# Shaping a helical minibinder to the loops of a metallo-beta-lactamase domain

A leucine in one of the target's loops lay at the center of this site, where all three helices of the starting binder met it. The target was a metallo-beta-lactamase domain-containing protein, and the binder was a 68-residue minibinder.

Target sequence: MRITREFDVVQVTFLPKLFPVNVYLVEEEDGLTLIDAGMPFSLKGILATAQSLGKPITKIILTHAHSDHIGALDLLKEALPQAEFFISRRDARLLAGDTSLLPDEPQTPVRGGVPKPKAVRTQPDHLLDDGDQIGSLVAIASPGHTPGHMAFMDTRSRVLIAGDAYQLQGGLAVSGRVRPLFPFPALATWNHEAALASAKRLAELEPSVLAVGHGRMLRQPAAAMRSAAADAQQRLGLAGGQL

Starting binder sequence: MTKLEKAVKYFFKYIVKMFSDNGHPDDEVVKIIESYMENNQSSLDEDIIEDLLDFLDDFDFDDFDFDD

The two are predicted to dock like this:
């Protein structure tokens, strides 16, 4: 387990060499907001890190409903019954095991590990929409990796917790763009055009730090994010010609 | 089977399970994992072994109905 920090955002990385997967503890005045729930075994490391920060976890937020980001959710709610749970309105359906698509979205299949119906016992306390505020965080709808994927901007520092809209492990990439040194997040991408559009929009925010679901945080990421978006755009042009 | 060999076996089963539920054939996922491990073989050090052993020790295999 690896722990790093940028401003009020603490990155906790599980399996930092084998299969890096991040959760974030965002410090607020009187509590911690946990972003993502890691793997099923992540409970112990999350609680130990919160204890070392000297503040209770009062909020749990998911960026999206893939199994490597929801793994300890039920155990966390059991250990922290007073913590409020937040997920996007759209990905709450995936969390409940409903992989069906809505009529007004791209009709590409949901990919990656999504829980089976009734596998996740925890119910959302709050359903998030674009622009919702949770403490110091603003929710930013960023569909593509999943239909209801969300990023979160810390309005104090402008750290962007982008979930799997980008990866940094194996090289910076937009969701869906394969990096051979860490190929797994790209394989879980729902819709490549939506992911690219979201990645471009996130890059335009010019965050101070890019904090992702897989890999170390990147300071002053805007130029690198634009370069990754340009690479993904070029790749889609080639794939579109091969359809 | 050594503890490390068990850890590798169960990690592979876990990753295959993660992707097979949503339309990736098991043999395709295994091939990707094998390529991933080969591409990182030069960095296969005490830290990767530690991660594998932590995965094995912390994972409740009784909650996942894997073969054996």

The leucine, L18, belonged to a target loop that also carried L15, K17 and F19. Binder helix 1 extended past it toward target G113, helix 2 lay against target residues 181–187, and helix 3 ran along the loop itself. All structures and effects described here were computed, and real binding may differ. Each trial was made on the parent, meaning the best design up to that point.

## Helix 1 and its neighbors

The first trial combined M18I and F19N, and the variant's affinity was estimated to be higher than the parent's. Binder I18 kept the methionine's backbone hydrogen bond to target G113 and added packing against target F19 and S67. At binder position 19, the phenylalanine had touched target G112, F184 and L187, whereas the smaller asparagine touched only F184. Nearby, binder N22 released target R111 and G112, while binder D21 formed a salt bridge with R111. The branched isoleucine may have filled the site better, but neither substitution was tested alone. Both were carried forward.

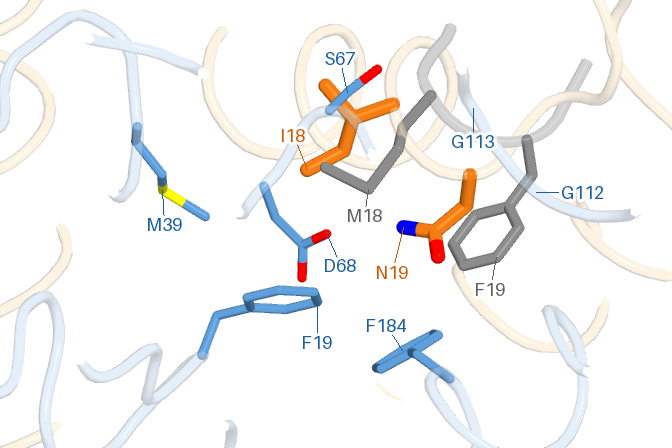
M18I and F19N near target F19, S67, G113 and F184, with old side chains in gray, new ones in orange and target residues in blue. These views use one predicted model apiece and draw its polar contacts as dashes; the discussion ignores those that don't recur across predictions.

The next trial introduced Y14N, I18L and N19G. Predicted affinity fell far below the parent's, and the binder could not be placed reliably. Binder Y14 had rested on target M39 and P40, a nonpolar surface that a short amide would cover poorly. Leucine changed the branching at position 18, and glycine, which tends to destabilize helices, removed the side chain facing target F184. Any of these could have contributed.

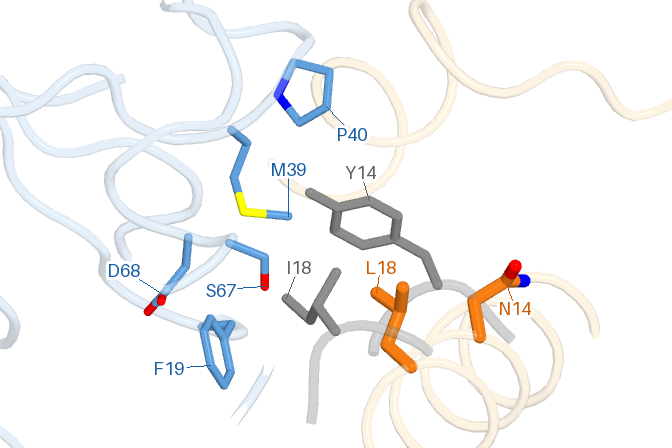
I18L and Y14N beside target F19, M39, P40, S67 and D68.

The variant carrying F11H, N19S and Y36F also came out far behind the parent in predicted affinity, with no dependable binding arrangement. Binder F11 had packed against target L18 and F19, greasy partners less suited to histidine, and serine shortened the reach toward target F184. Binder Y36, in helix 2, had lain against target F182 and F184 while hydrogen bonding to the backbone of target L18. Phenylalanine kept the ring but lacked the hydroxyl. The individual costs could not be separated.

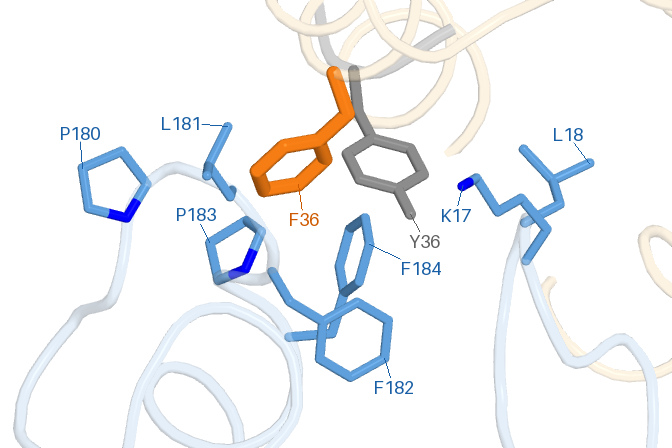
Y36F, laid onto the parent's pose, near target L18 and P180–F184.

## Helix 3 and the loop contacts

Following L52M, in helix 3, the complex was predicted to show impaired binding. Both side chains packed against target L18, and binder Y36 even gained a contact with that leucine. The contacts did not explain the loss, although a flexible methionine generally pays more to be held in place.

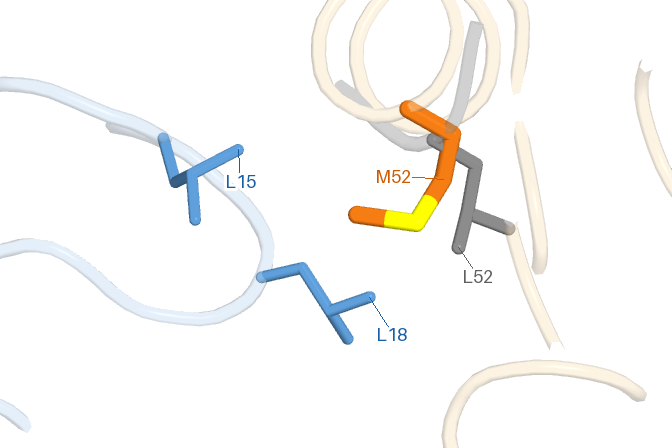
L52M beside target L15 and L18.

With D21S and I48V, the binder was expected to engage the target about as strongly as the parent did. In the loop after helix 1, serine kept the hydrogen bond to the backbone of target G112 but lost the salt bridge to R111. In helix 3, the shorter valine still touched target K17 but no longer L18. A new salt bridge between binder D45 and target K17 may have offset these losses. The parent was retained.

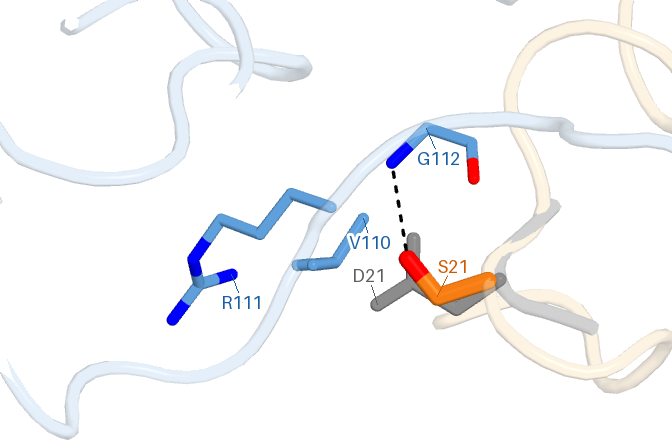
D21S beside target V110, R111 and G112.

The affinity of the D47E variant was estimated to be close to the parent's. Binder D47, in helix 3, already touched target K17, and the longer glutamate added a salt bridge to it. Such pairs often yield little at a protein surface, where water already satisfies both charges. The substitution was not kept.

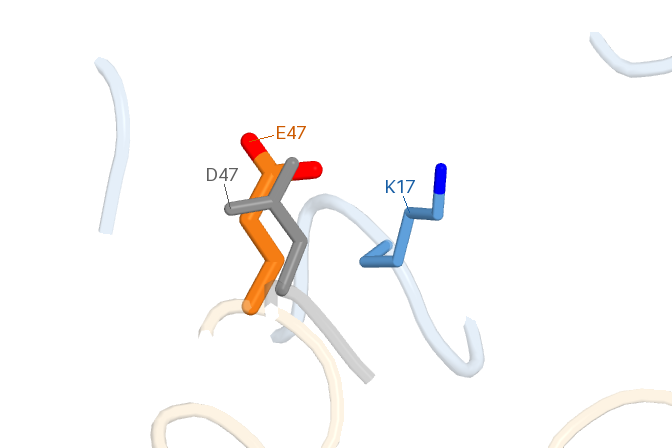
D47E beside target K17.

D51N, L52R and F55Y were then tried together in helix 3, and predicted affinity dropped sharply. Binder D51 had hydrogen bonded to the backbone of target K17 and L18, an arrangement that suits a carboxylate accepting from neighboring NH groups. Asparagine made no lasting contact. Arginine at 52 left target L18 and formed a backbone hydrogen bond with target M1. Tyrosine at 55 kept target F41, reached M1 and F14, and traded packing on L15 for a hydrogen bond to its backbone. The whole binder shifted, and its new contacts apparently could not replace the old grip on the loop.

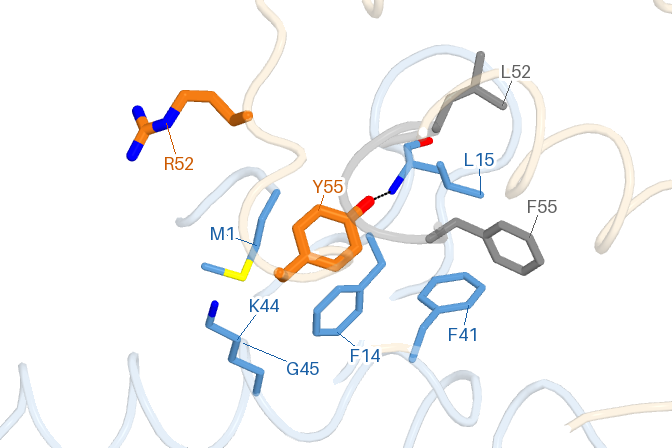
F55Y and L52R near target M1, F14, L15 and F41, with the old binder laid onto the new pose.

## The surface around target L181 and F184

The N19M variant, set against the parent, came out behind in computed affinity. Methionine in helix 1 touched target F184 just as asparagine had, while binder I48 lost contact with target K17 and L18. The longer side chain may have disturbed the binder's seating. A hydrophobic neighbor evidently did not guarantee a reward for a more hydrophobic residue.

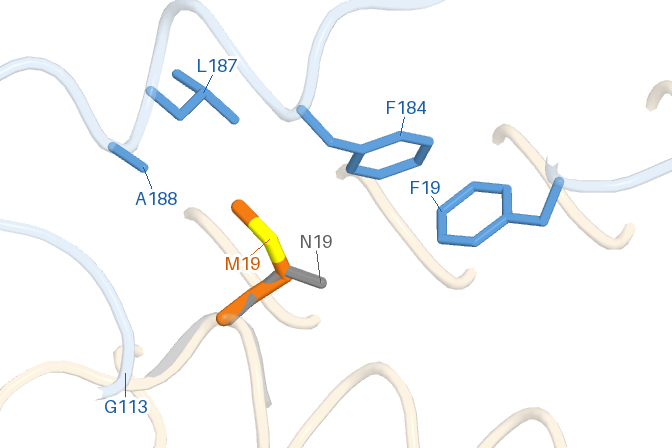
N19M near target F19, G113, F184 and L187.

Following N39R, N40V and D54E, the complex showed improved predicted binding. Binder N39, in helix 2, had made no persistent contact, but arginine reached target L181, packing against it and hydrogen bonding to its backbone. Valine at 40 gave target L18 a nonpolar partner in place of an amide. In helix 3, glutamate at 54 reached target M1 and its backbone, which aspartate had not. Longer reach and better matched packing were both plausible causes, and all three substitutions entered the parent.

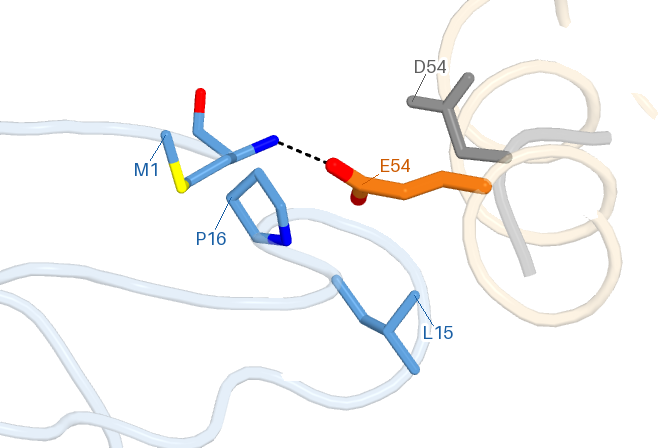
D54E near target M1, L15 and P16.

## The central loop and its flanks

A variant with N19M and D51V was predicted to engage the target far less strongly than the parent did, and no trustworthy pose emerged. Valine could not reproduce the side-chain hydrogen bonds from binder D51 to the backbone of target K17 and L18. N19M had already been unfavorable in an earlier parent, but the larger loss here suggested an additional cost at position 51.

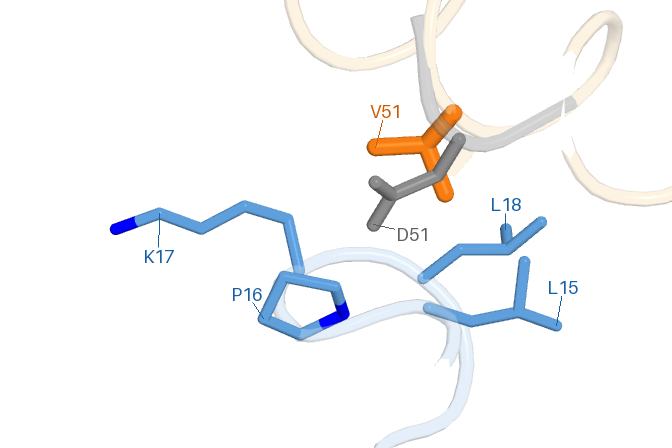
D51V, laid onto the parent's pose, beside target L15, P16, K17 and L18.

The D58N variant's affinity was estimated to be near the parent's. In the binder's tail, asparagine preserved the contact with target F41 but gave up a salt bridge to K44, while binder D68 gained one with target K116. The charge at 58 seemed dispensable, though the parent stayed unchanged.

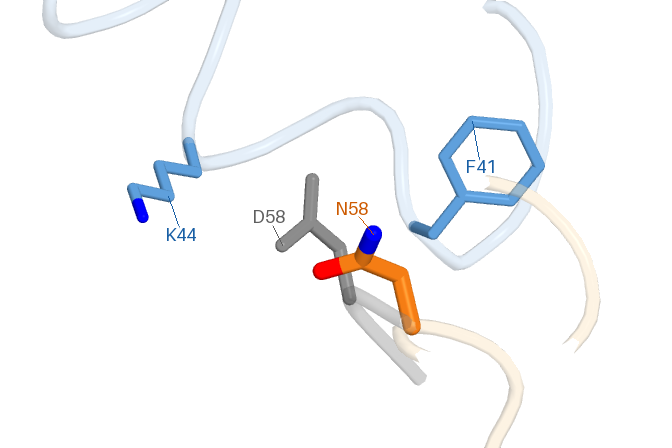
D58N beside target F41 and K44.

The next trial paired I32L with F59L, and modelled affinity was lowered. In helix 2, binder I32 had touched target P183 and L187, whereas leucine kept only L187. In the tail, binder F59 had covered target P40 and F41, and leucine held neither. Both substitutions preserved hydrophobicity, so shape and reach were the likelier problems.

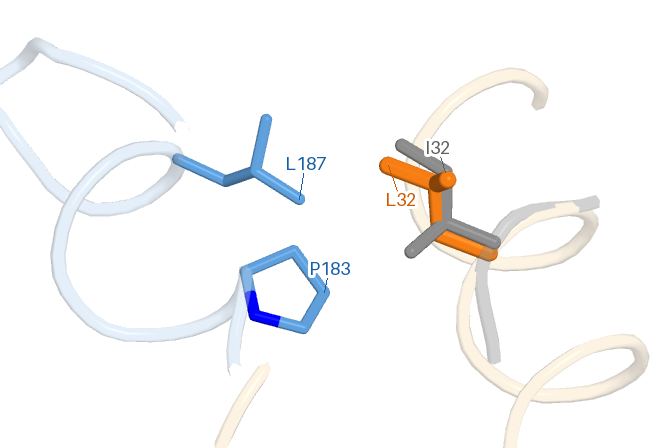
I32L beside target P183 and L187.

The variant with Y36W, R39L and D47Q came out behind the parent in predicted affinity. Tryptophan packed against target L18, P183 and F184, but its hydrogen bond went to the backbone of L181 instead of L18. Leucine at 39 lost the arginine's hydrogen bond and only grazed target P180 and L181. Glutamine at 47 still touched target K17. Binder Y14, N19 and I48 also lost contacts, hinting that the bulkier ring came at the expense of fit elsewhere.

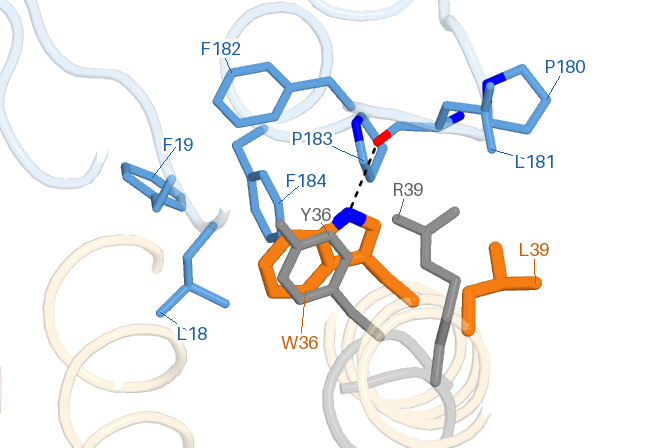
Y36W and R39L near target L18, F19 and P180–F184.

Following R39Y and L52V, predicted binding was severely impaired. Tyrosine did not maintain the arginine's hold on target L181, and the shorter valine scarcely reached target L18. The pair probably loosened helices 2 and 3 together, though the share of each was unknown.

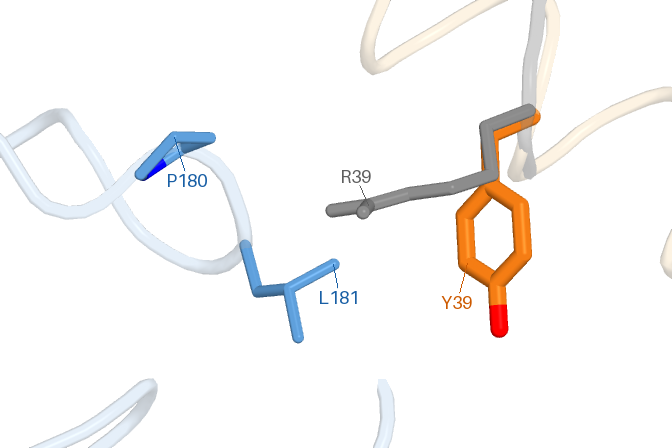
R39Y near target P180 and L181.

The L52F variant was predicted to engage the target more strongly than the parent did. Phenylalanine kept the contact with target L18. Around it, binder F11 gained target L15, binder D51 gained P16 and binder I18 gained target D68, while binder I48 lost L18. A broad, rigid ring may have settled the helices against the loop better than leucine or the flexible methionine could. The substitution was kept.

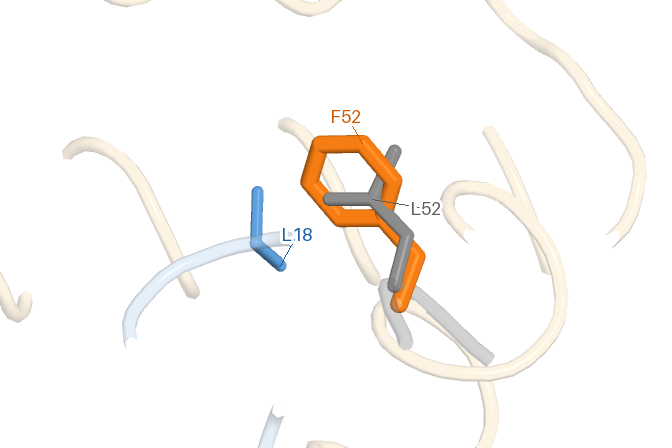
L52F beside target L18.

## What this target wants from a binder

The best design carried M18I, F19N, N39R, N40V, L52F and D54E. It had a confidently modelled interface and was predicted to bind far better than the starting design.

Final binder sequence: MTKLEKAVKYFFKYIVKINSDNGHPDDEVVKIIESYMERVQSSLDEDIIEDFLEFLDDFDFDDFDFDD

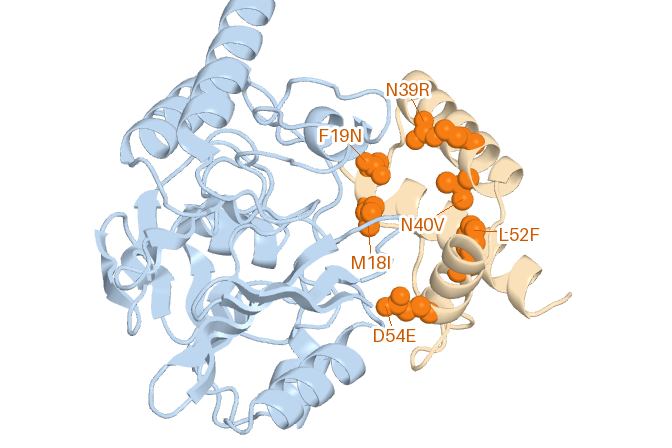
The final complex, with the target in pale blue, the binder in pale orange and side chains that differ from the start as orange spheres.

The predictions favored enclosing target L18 with nonpolar binder residues: F11, V40 and, on the evidence of single substitutions, phenylalanine rather than leucine or methionine at 52. They also favored polar groups aimed at the target's backbone, namely binder D51 and Y36 at the central loop, R39 at L181 and E54 at M1. On the flanks, the best design placed binder I18 against target F19, Y14 and F59 against P40, F55 against F41, and I32 against P183 and L187. Most of these preferences rested on combined substitutions and were therefore less certain.

The predictions disfavored methionine at binder position 19 or 52, as well as variants that removed the carboxylate at 51, replaced the arginine at 39 or shrank the nonpolar contacts. Adding or removing peripheral salt bridges to target K17, K44 and R111 made little predicted difference. Close packing around the loop and hydrogen bonds to its backbone appeared to matter more.